Designing a minibinder for a putative pre-16S rRNA nuclease

The target is a putative pre-16S rRNA nuclease from Acidobacteriota.

Target sequence: MNEVPETSVYRRGNQPQTPPTGKRLLAFDLGTKRVGVAVSDELWITVRALPYLRRTNWKKLLRDIAELQRTYDAQTIVVGLPLRLDGSEGEAADDARRIARNLSLSLDLPVWMQDERLTSRAAEESLRASGLTNDAIKERVDGAAAALILRDFIDQRARE

Starting binder: MSFNKDYSPAVKAMVRRYMDMVRELGGDSPEGLRYLEKKLDEAETYSDANKIMLEYLFRLLERQ

Modelled complex:
Amino acid sequence: MNEVPETSVYRRGNQPQTPPTGKRLLAFDLGTKRVGVAVSDELWITVRALPYLRRTNWKKLLRDIAELQRTYDAQTIVVGLPLRLDGSEGEAADDARRIARNLSLSLDLPVWMQDERLTSRAAEESLRASGLTNDAIKERVDGAAAALILRDFIDQRARE
Amino acid sequence: MSFNKDYSPAVKAMVRRYMDMVRELGGDSPEGLRYLEKKLDEAETYSDANKIMLEYLFRLLERQ
């Protein structure tokens, strides 16, 4: 039996089907209390962890993300898809998809879902670099998780 | 792999990748590894498991 492909991006039909080059990417790892954040450069060569956002309610989350989007002039957002350990979608994945859809509508830009399983050598290399910072461990974990999501997203697109 | 739990293939692959990095740092005590295994049993998603492994790795790095 063939599986139906799951939605990997929330966008309007008039928006580009691939992320526009020359603009930064923002990635989010949606936790229940903290949201990990990472940003790319405009060439998608480097990925940098940013301070986590406190997750309280949708209105505050939208404001915080909108501010980041304006600050970095990001034209594409990447949200991690927290699959169950057997690879299926559960409540966490449903919540992440709901947030991603609402962000796409509210910010009027594409929001991609990224499978959070680590799949690339470049993501591994970013992890080693993240381990060398002096930030508090909890801040490093959230930021590193978001950075791995973004690096893996970039690497998947580079395969053409 | 040092863990005896029946994790899915994808979780085993993730843990193996992190454990390669732990080995490069000189490994950890049996007590440290048992604690990690106990924490991983609490994970419900790959995101949970990944963050558990990240926290473990970073704490090990600070002890170096």

All structures and binding effects here are computed rather than measured, and they may be mistaken.

1. Q: What happens when we change Tyr18 to Gly in the binder's first helix?

A: The result is a predicted loss, so the starting sequence remains the working design. Tyr18 rests against the target's Leu127, while glycine finds no lasting partner. The binder's Met21 and Leu54 also lose touch with Leu127, which suggests that the ring supports a shared hydrophobic patch. Glycine may loosen the helix as well.

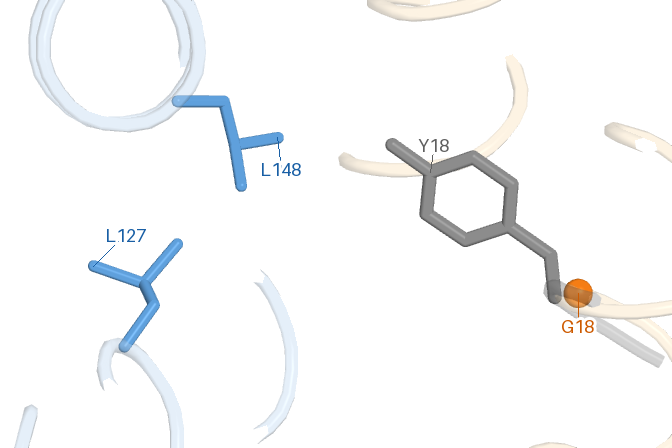
Tyr18 to Gly near target Leu127 and Leu148, with the old side chain gray, the new residue orange and target residues blue. In every panel, a dashed line is a polar contact in that particular model; the text counts only contacts that most of the models share.

2. Q: How does the binder fare with Met21 to Leu in the first helix and Phe58 to Met in the third?

A: The pair is strongly disfavored by the calculation and is dropped. Met21 normally meets target Leu127 and Arg128, and Phe58 covers target Leu127, Arg140, Val141 and Ala144. The variant cannot be placed reliably on the target, so there are no new contacts to tell us which substitution is responsible.

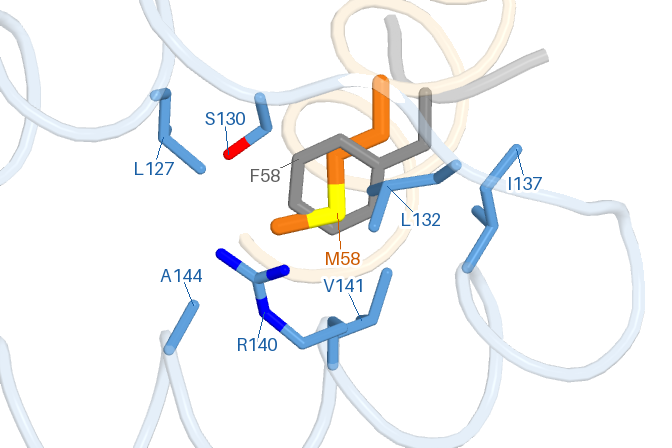
Phe58 to Met, with target Leu127, Arg140, Val141 and Ala144.

3. Q: What about Met21 to Arg on its own?

A: This is a predicted gain, and it enters the working design. Arginine keeps methionine's contact with target Arg128 but gives up Leu127. Elsewhere, binder Asn50 gains a hydrogen bond to the backbone of target Glu116 and a contact with Leu118. The local contacts do not explain the gain, which may reflect a shift in how the binder sits.

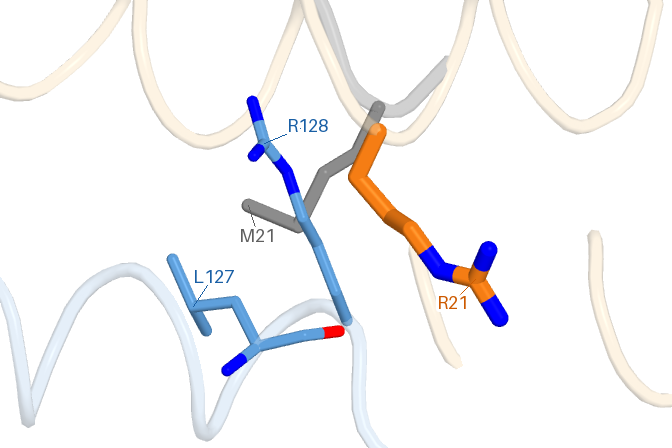
Met21 to Arg beside target Leu127 and Arg128.

4. Q: Suppose two side chains shrink, Val11 to Ala in the first helix and Tyr46 to Val in the third. What follows?

A: Together they are predicted to boost binding, and both are kept. Ala11 only grazes target Leu85, which Val11 leaned on. Val46 loses tyrosine's hydrogen bond to that leucine's backbone, but retains the backbone pairing with target Leu83 and adds contact with Pro82. Binder Tyr7 and Ser8 make new contacts along target Leu85 and Asp86, perhaps because reduced bulk lets the two loops approach.

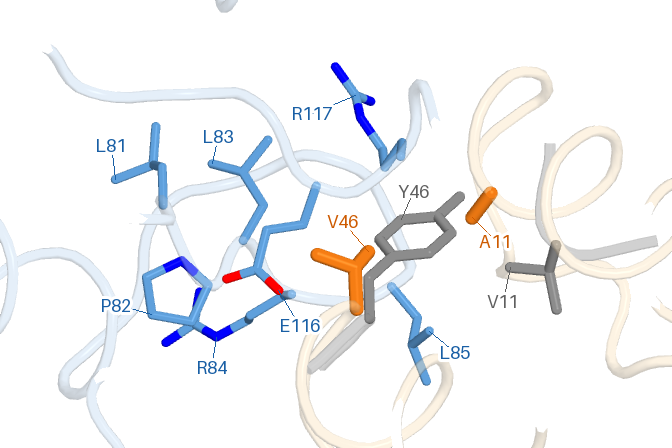
Tyr46 to Val and Val11 to Ala, with target Pro82, Leu83, Leu85 and Arg117.

5. Q: In the loop before the binder's first helix, what does Ser8 to Tyr do?

A: It brings a large predicted loss, and serine stays. Both residues pair with the backbone of target Leu85 and touch Asp86. Tyrosine also lies against target Gly87 and Arg117, but lacks serine's hydrogen bond to that arginine. A small, well-placed hydroxyl seems to suit this spot better than a broad ring.

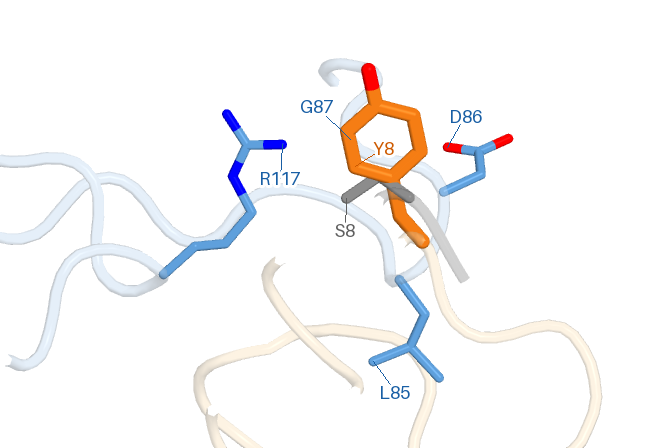
Ser8 to Tyr among target Leu85, Asp86, Gly87 and Arg117.

6. Q: What should we expect from Asn50 to Arg with Leu57 to Tyr, both in the third helix?

A: This variant is superior by the score and becomes the working design. Arg50 preserves asparagine's hydrogen bond to the backbone of target Glu116, adds another to that of Leu118, lies along Leu148 and forms a salt bridge with Asp152. Tyr57 reaches target Leu127, where Leu57 had no stable contact. Longer reach plausibly helps at both positions, though their contributions cannot be separated.

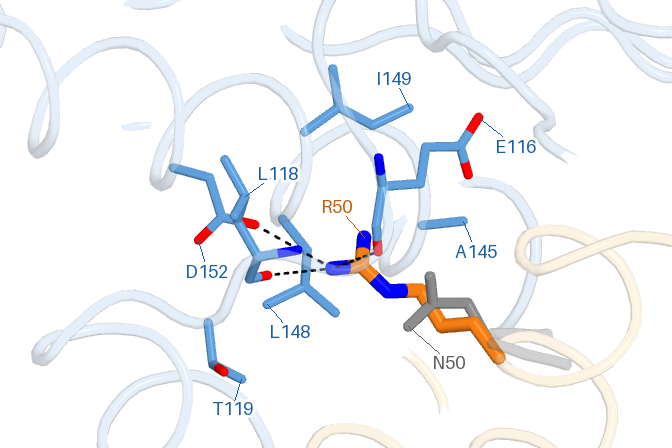
Asn50 to Arg, with target Glu116, Leu118, Leu148 and Asp152.

7. Q: Staying on that helix, how does Glu55 to Ser turn out?

A: It is predicted to diminish binding and is set aside. Glu55 rests on target Val141, which serine hardly reaches, and binder Phe58 and Leu61 also lose some contact. The carbon stretch of glutamate probably supplies useful packing, a reminder that a charged residue offers more than its charge.

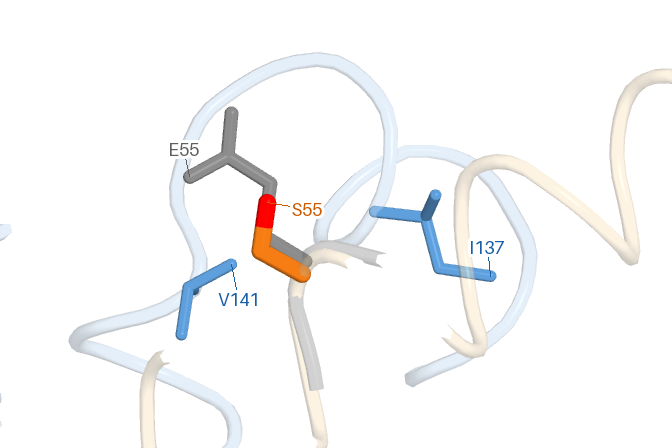
Glu55 to Ser near target Ile137 and Val141.

8. Q: What is the effect of Phe58 to Glu, one turn farther along?

A: The predicted loss is large, so phenylalanine remains. In the working design its ring spans target Leu127, Ser130, Gly131, Ile137, Arg140, Val141 and Ala144. Glutamate holds only Ile137, and binder Tyr18 and Tyr57 both come away from target Leu127. A carboxylate, which is costly to take out of water, appears ill suited to this largely nonpolar pocket.

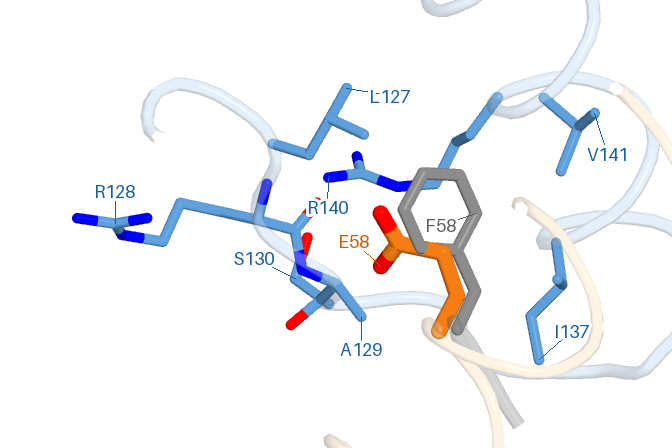
Phe58 to Glu among target Leu127, Ser130, Ile137, Arg140 and Val141.

9. Q: What if we combine Glu44 to Asp, in the loop before the third helix, with Tyr57 to Leu?

A: The combination is inferior by the score, and neither substitution is kept. Either acid at position 44 merely brushes the target around Arg84 and Leu85. Leu57 gives up tyrosine's contact with target Leu127, as does binder Tyr18. That makes position 57 the likelier cause, although it is not tested alone.

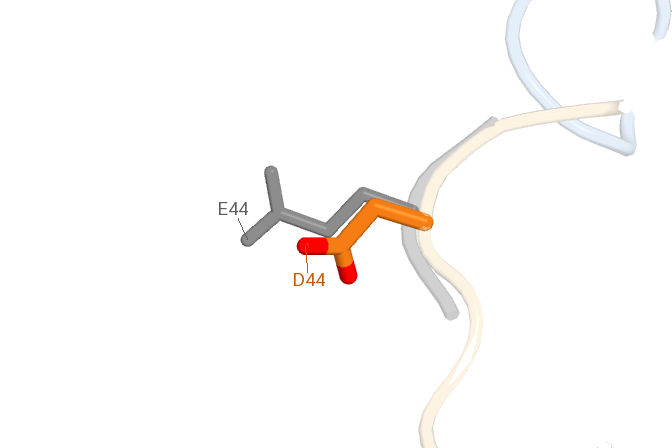
Glu44 to Asp, with no target residue near enough to draw.

10. Q: In the same loop, what comes of Ala43 to Asn?

A: Predicted binding is essentially unchanged, and the working design keeps alanine. Both side chains only skim target Leu85. Binder Lys5 picks up a contact with that leucine, to no evident benefit. Position 43 appears too peripheral for the added amide to matter.

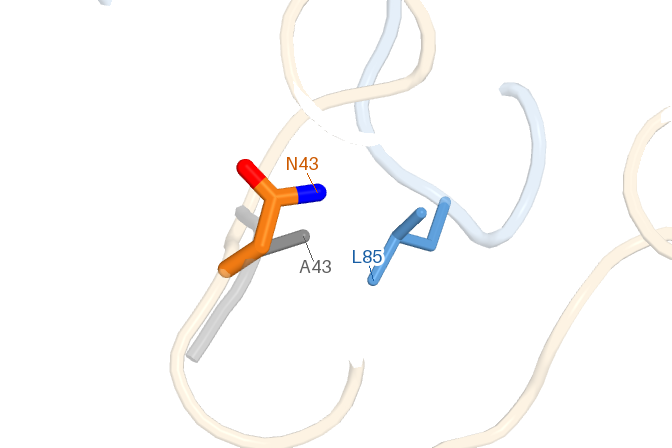
Ala43 to Asn beside target Leu85.

11. Q: Near the end of the third helix, how does the calculation treat Glu62 to Asp?

A: It rates the two about equally, so glutamate stays. Glu62 lies against target Arg140 and forms a salt bridge with it. The shorter aspartate loses the packing but keeps the bridge, which suggests that glutamate's extra carbon contributes little here.

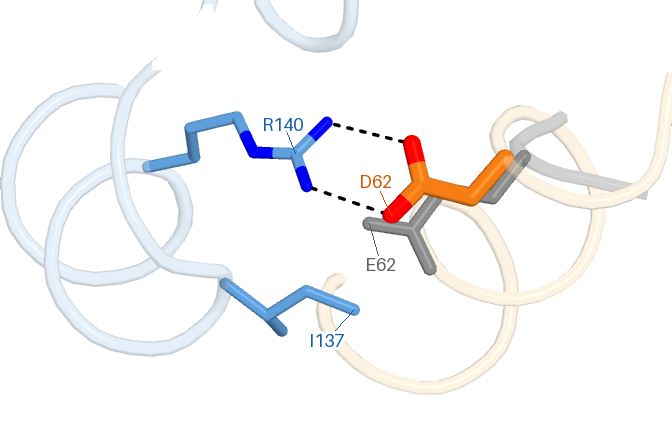
Glu62 to Asp, with target Ile137 and Arg140.

12. Q: And Asp6 to Ser, in the binder's opening loop, together with Glu62 to Ala?

A: The calculation disfavors the pair, and it is discarded. Ser6 keeps the same backbone hydrogen bond to target Asp86. Ala62 loses the salt bridge to target Arg140 and scarcely meets Leu132. Binder Ser8 also loses its hydrogen bond to target Arg117, and binder Phe58 leaves target Ser130 and Gly131. With both ends of the interface disturbed, either substitution could be responsible.

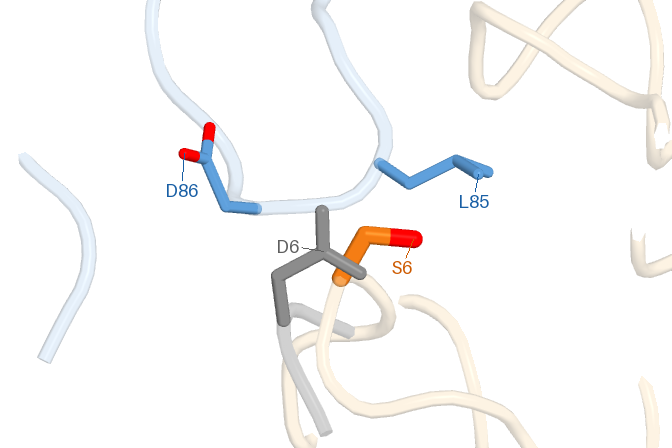
Asp6 to Ser next to target Leu85 and Asp86.

13. Q: Where do Val46 to Asp and Tyr57 to Leu, both in the third helix, take the design?

A: They are predicted to diminish binding sharply and are not adopted. Asp46 retains the backbone pairing with target Leu83 and even forms a salt bridge with Arg117, but it loses Leu85 and sits near the like charge of target Asp115. Leu57 again misses target Leu127. The loss exceeds that of round 9, which shares Leu57, so repulsion and burial of the new charge probably outweigh its salt bridge.

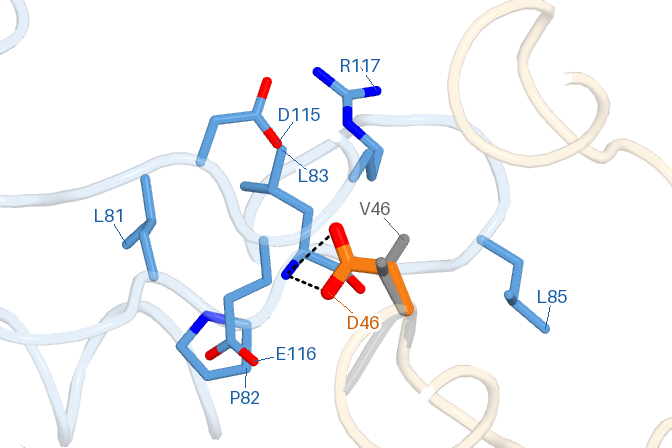
Val46 to Asp, with target Leu83, Leu85, Asp115 and Arg117.

14. Q: What results from Glu44 to Gln in the loop and Glu62 to Lys in the third helix?

A: The prediction hardly moves, and the working design stands. Gln44 stays at the fringe of target Arg84 and Leu85, much as glutamate does. Lys62 forfeits the salt bridge to target Arg140 and only brushes Ile137. Unless the substitutions offset each other, that bridge is dispensable, and its absence alone is unlikely to explain round 12.

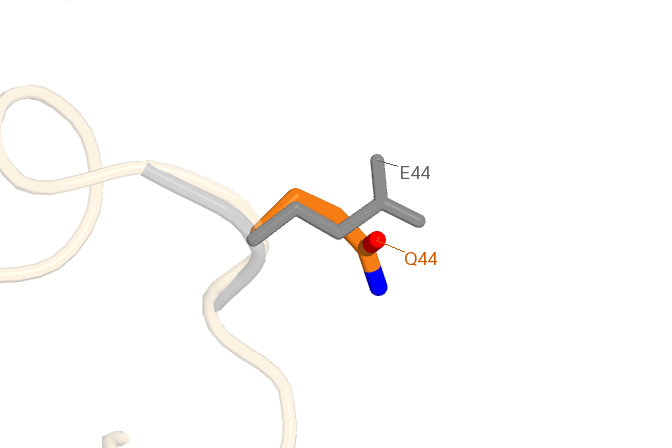
Glu44 to Gln, with no target residue within drawing distance.

15. Q: How do Ser47 to Asn and Glu55 to Asp play out along the third helix?

A: By the score the pair is far inferior, so neither carries forward. Ser47 touches target Pro82 and hydrogen bonds to Glu116. Asn47 still touches Glu116 but bonds to target Asp29 instead. Asp55 maintains the contact with target Val141, while binder Ser8, Tyr18 and Arg50 all lose interactions. The redirected hydrogen bond may unseat the helix, but round 7 warns that shortening residue 55 can also be costly.

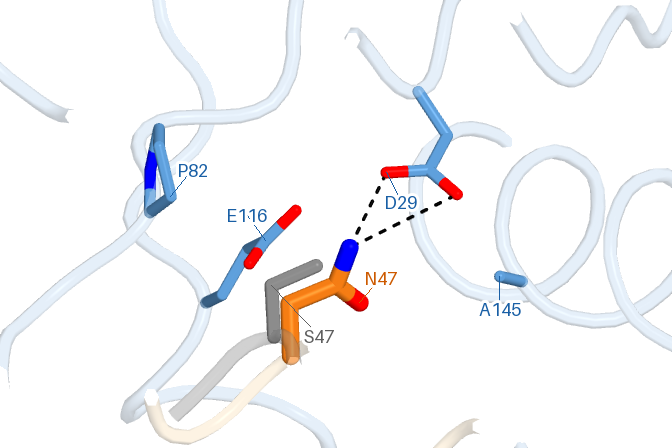
Ser47 to Asn among target Asp29, Pro82, Glu116 and Ala145.

16. Q: What do we get from Phe58 to Trp with Glu62 to Lys?

A: We get a predicted loss and keep neither. Of the target pocket around phenylalanine, tryptophan contacts only Ile137 and Ala144. Lys62 trades the bridge with target Arg140 for packing against Ile137. Since Lys62 is tolerated in round 14, suspicion falls on tryptophan, whose larger ring seems to fit the pocket less well.

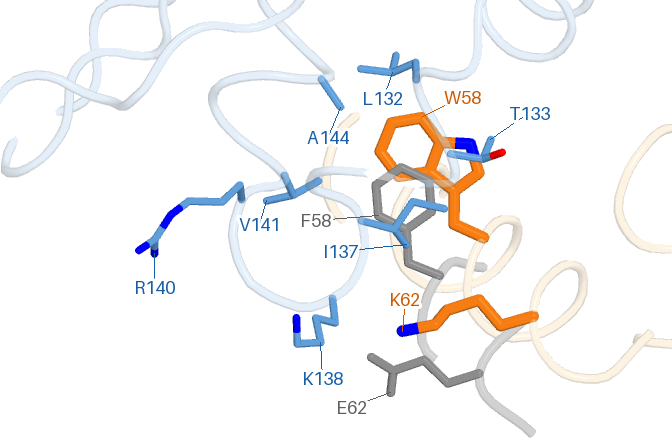
Phe58 to Trp and Glu62 to Lys, with target Ile137, Arg140, Val141 and Ala144.

17. Q: Early in the third helix, what follows from Ser47 to Val and Arg50 to Tyr?

A: A large predicted loss follows, and the working design is unchanged. No dependable bound arrangement emerges, so the new contacts are unknown. Valine cannot supply serine's hydrogen bond to target Glu116, nor tyrosine the salt bridge to target Asp152, and either absence could matter.

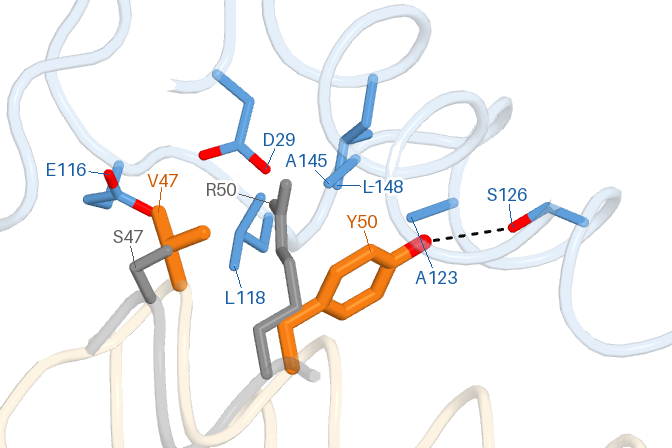
Arg50 to Tyr and Ser47 to Val, with target Asp29, Glu116, Leu118 and Leu148.

18. Q: Back in the opening loop, how does Tyr7 to Arg compare?

A: It is disfavored by the calculation, and tyrosine stays. The ring lies on target Leu85, which arginine only grazes. Binder Ala11 and Met14 gain contact with that leucine, but binder Ser8 loses its hold on target Leu85, Asp86 and Arg117. Tyr7 may therefore help position its neighbor.

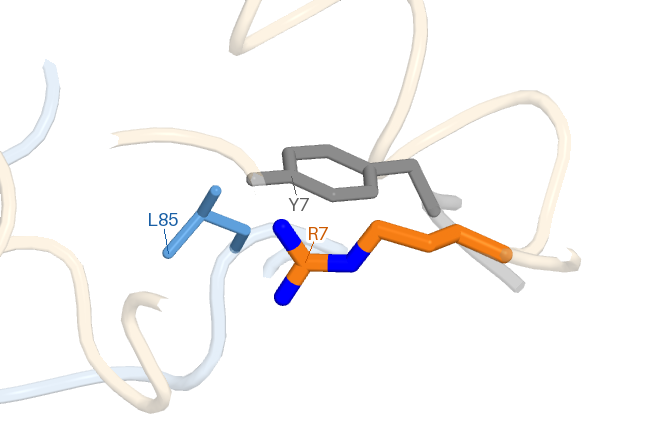
Tyr7 to Arg near target Leu85, with the old binder laid onto the new pose.

The best design overall is the one from round 6, far superior to the start by the score and with a confidently modelled interface. It carries Val11 to Ala, Met21 to Arg, Tyr46 to Val, Asn50 to Arg and Leu57 to Tyr.

Final binder: MSFNKDYSPAAKAMVRRYMDRVRELGGDSPEGLRYLEKKLDEAETVSDARKIMLEYYFRLLERQ

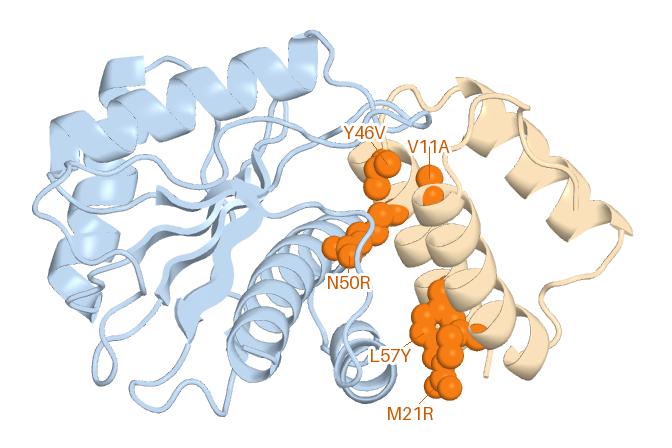
The final complex, with the target pale blue, the binder pale orange and side chains that differ from the start as orange spheres.

What, then, does this target want? The predictions favor a third helix that lays Leu54 and Phe58 across target Leu127, Val141 and Ala144, with binder Tyr18 and Tyr57 adding aromatic cover for Leu127. A side chain with glutamate's reach at position 55 extends that packing. Around it, the favored design places polar partners: binder Ser47 for target Glu116, and binder Arg50, Lys51 and Arg21 for target Asp152, Asp29 and Glu124, respectively.

Along the target's loop from Pro82 to Asp86, the predictions favor backbone pairing through binder positions 6, 8 and 46, with an aromatic ring at 7, a small hydroxyl at 8 and a compact nonpolar residue at 46. Binder positions 43, 44 and 62 look more forgiving. The calculations argue against glycine at 18, arginine at 7, bulk at 8, serine at 55 and an acid at 58. Less certainly, because the substitutions come in pairs, they also discourage an acid at 46, methionine or tryptophan at 58, and replacing Ser47, Arg50 or Tyr57.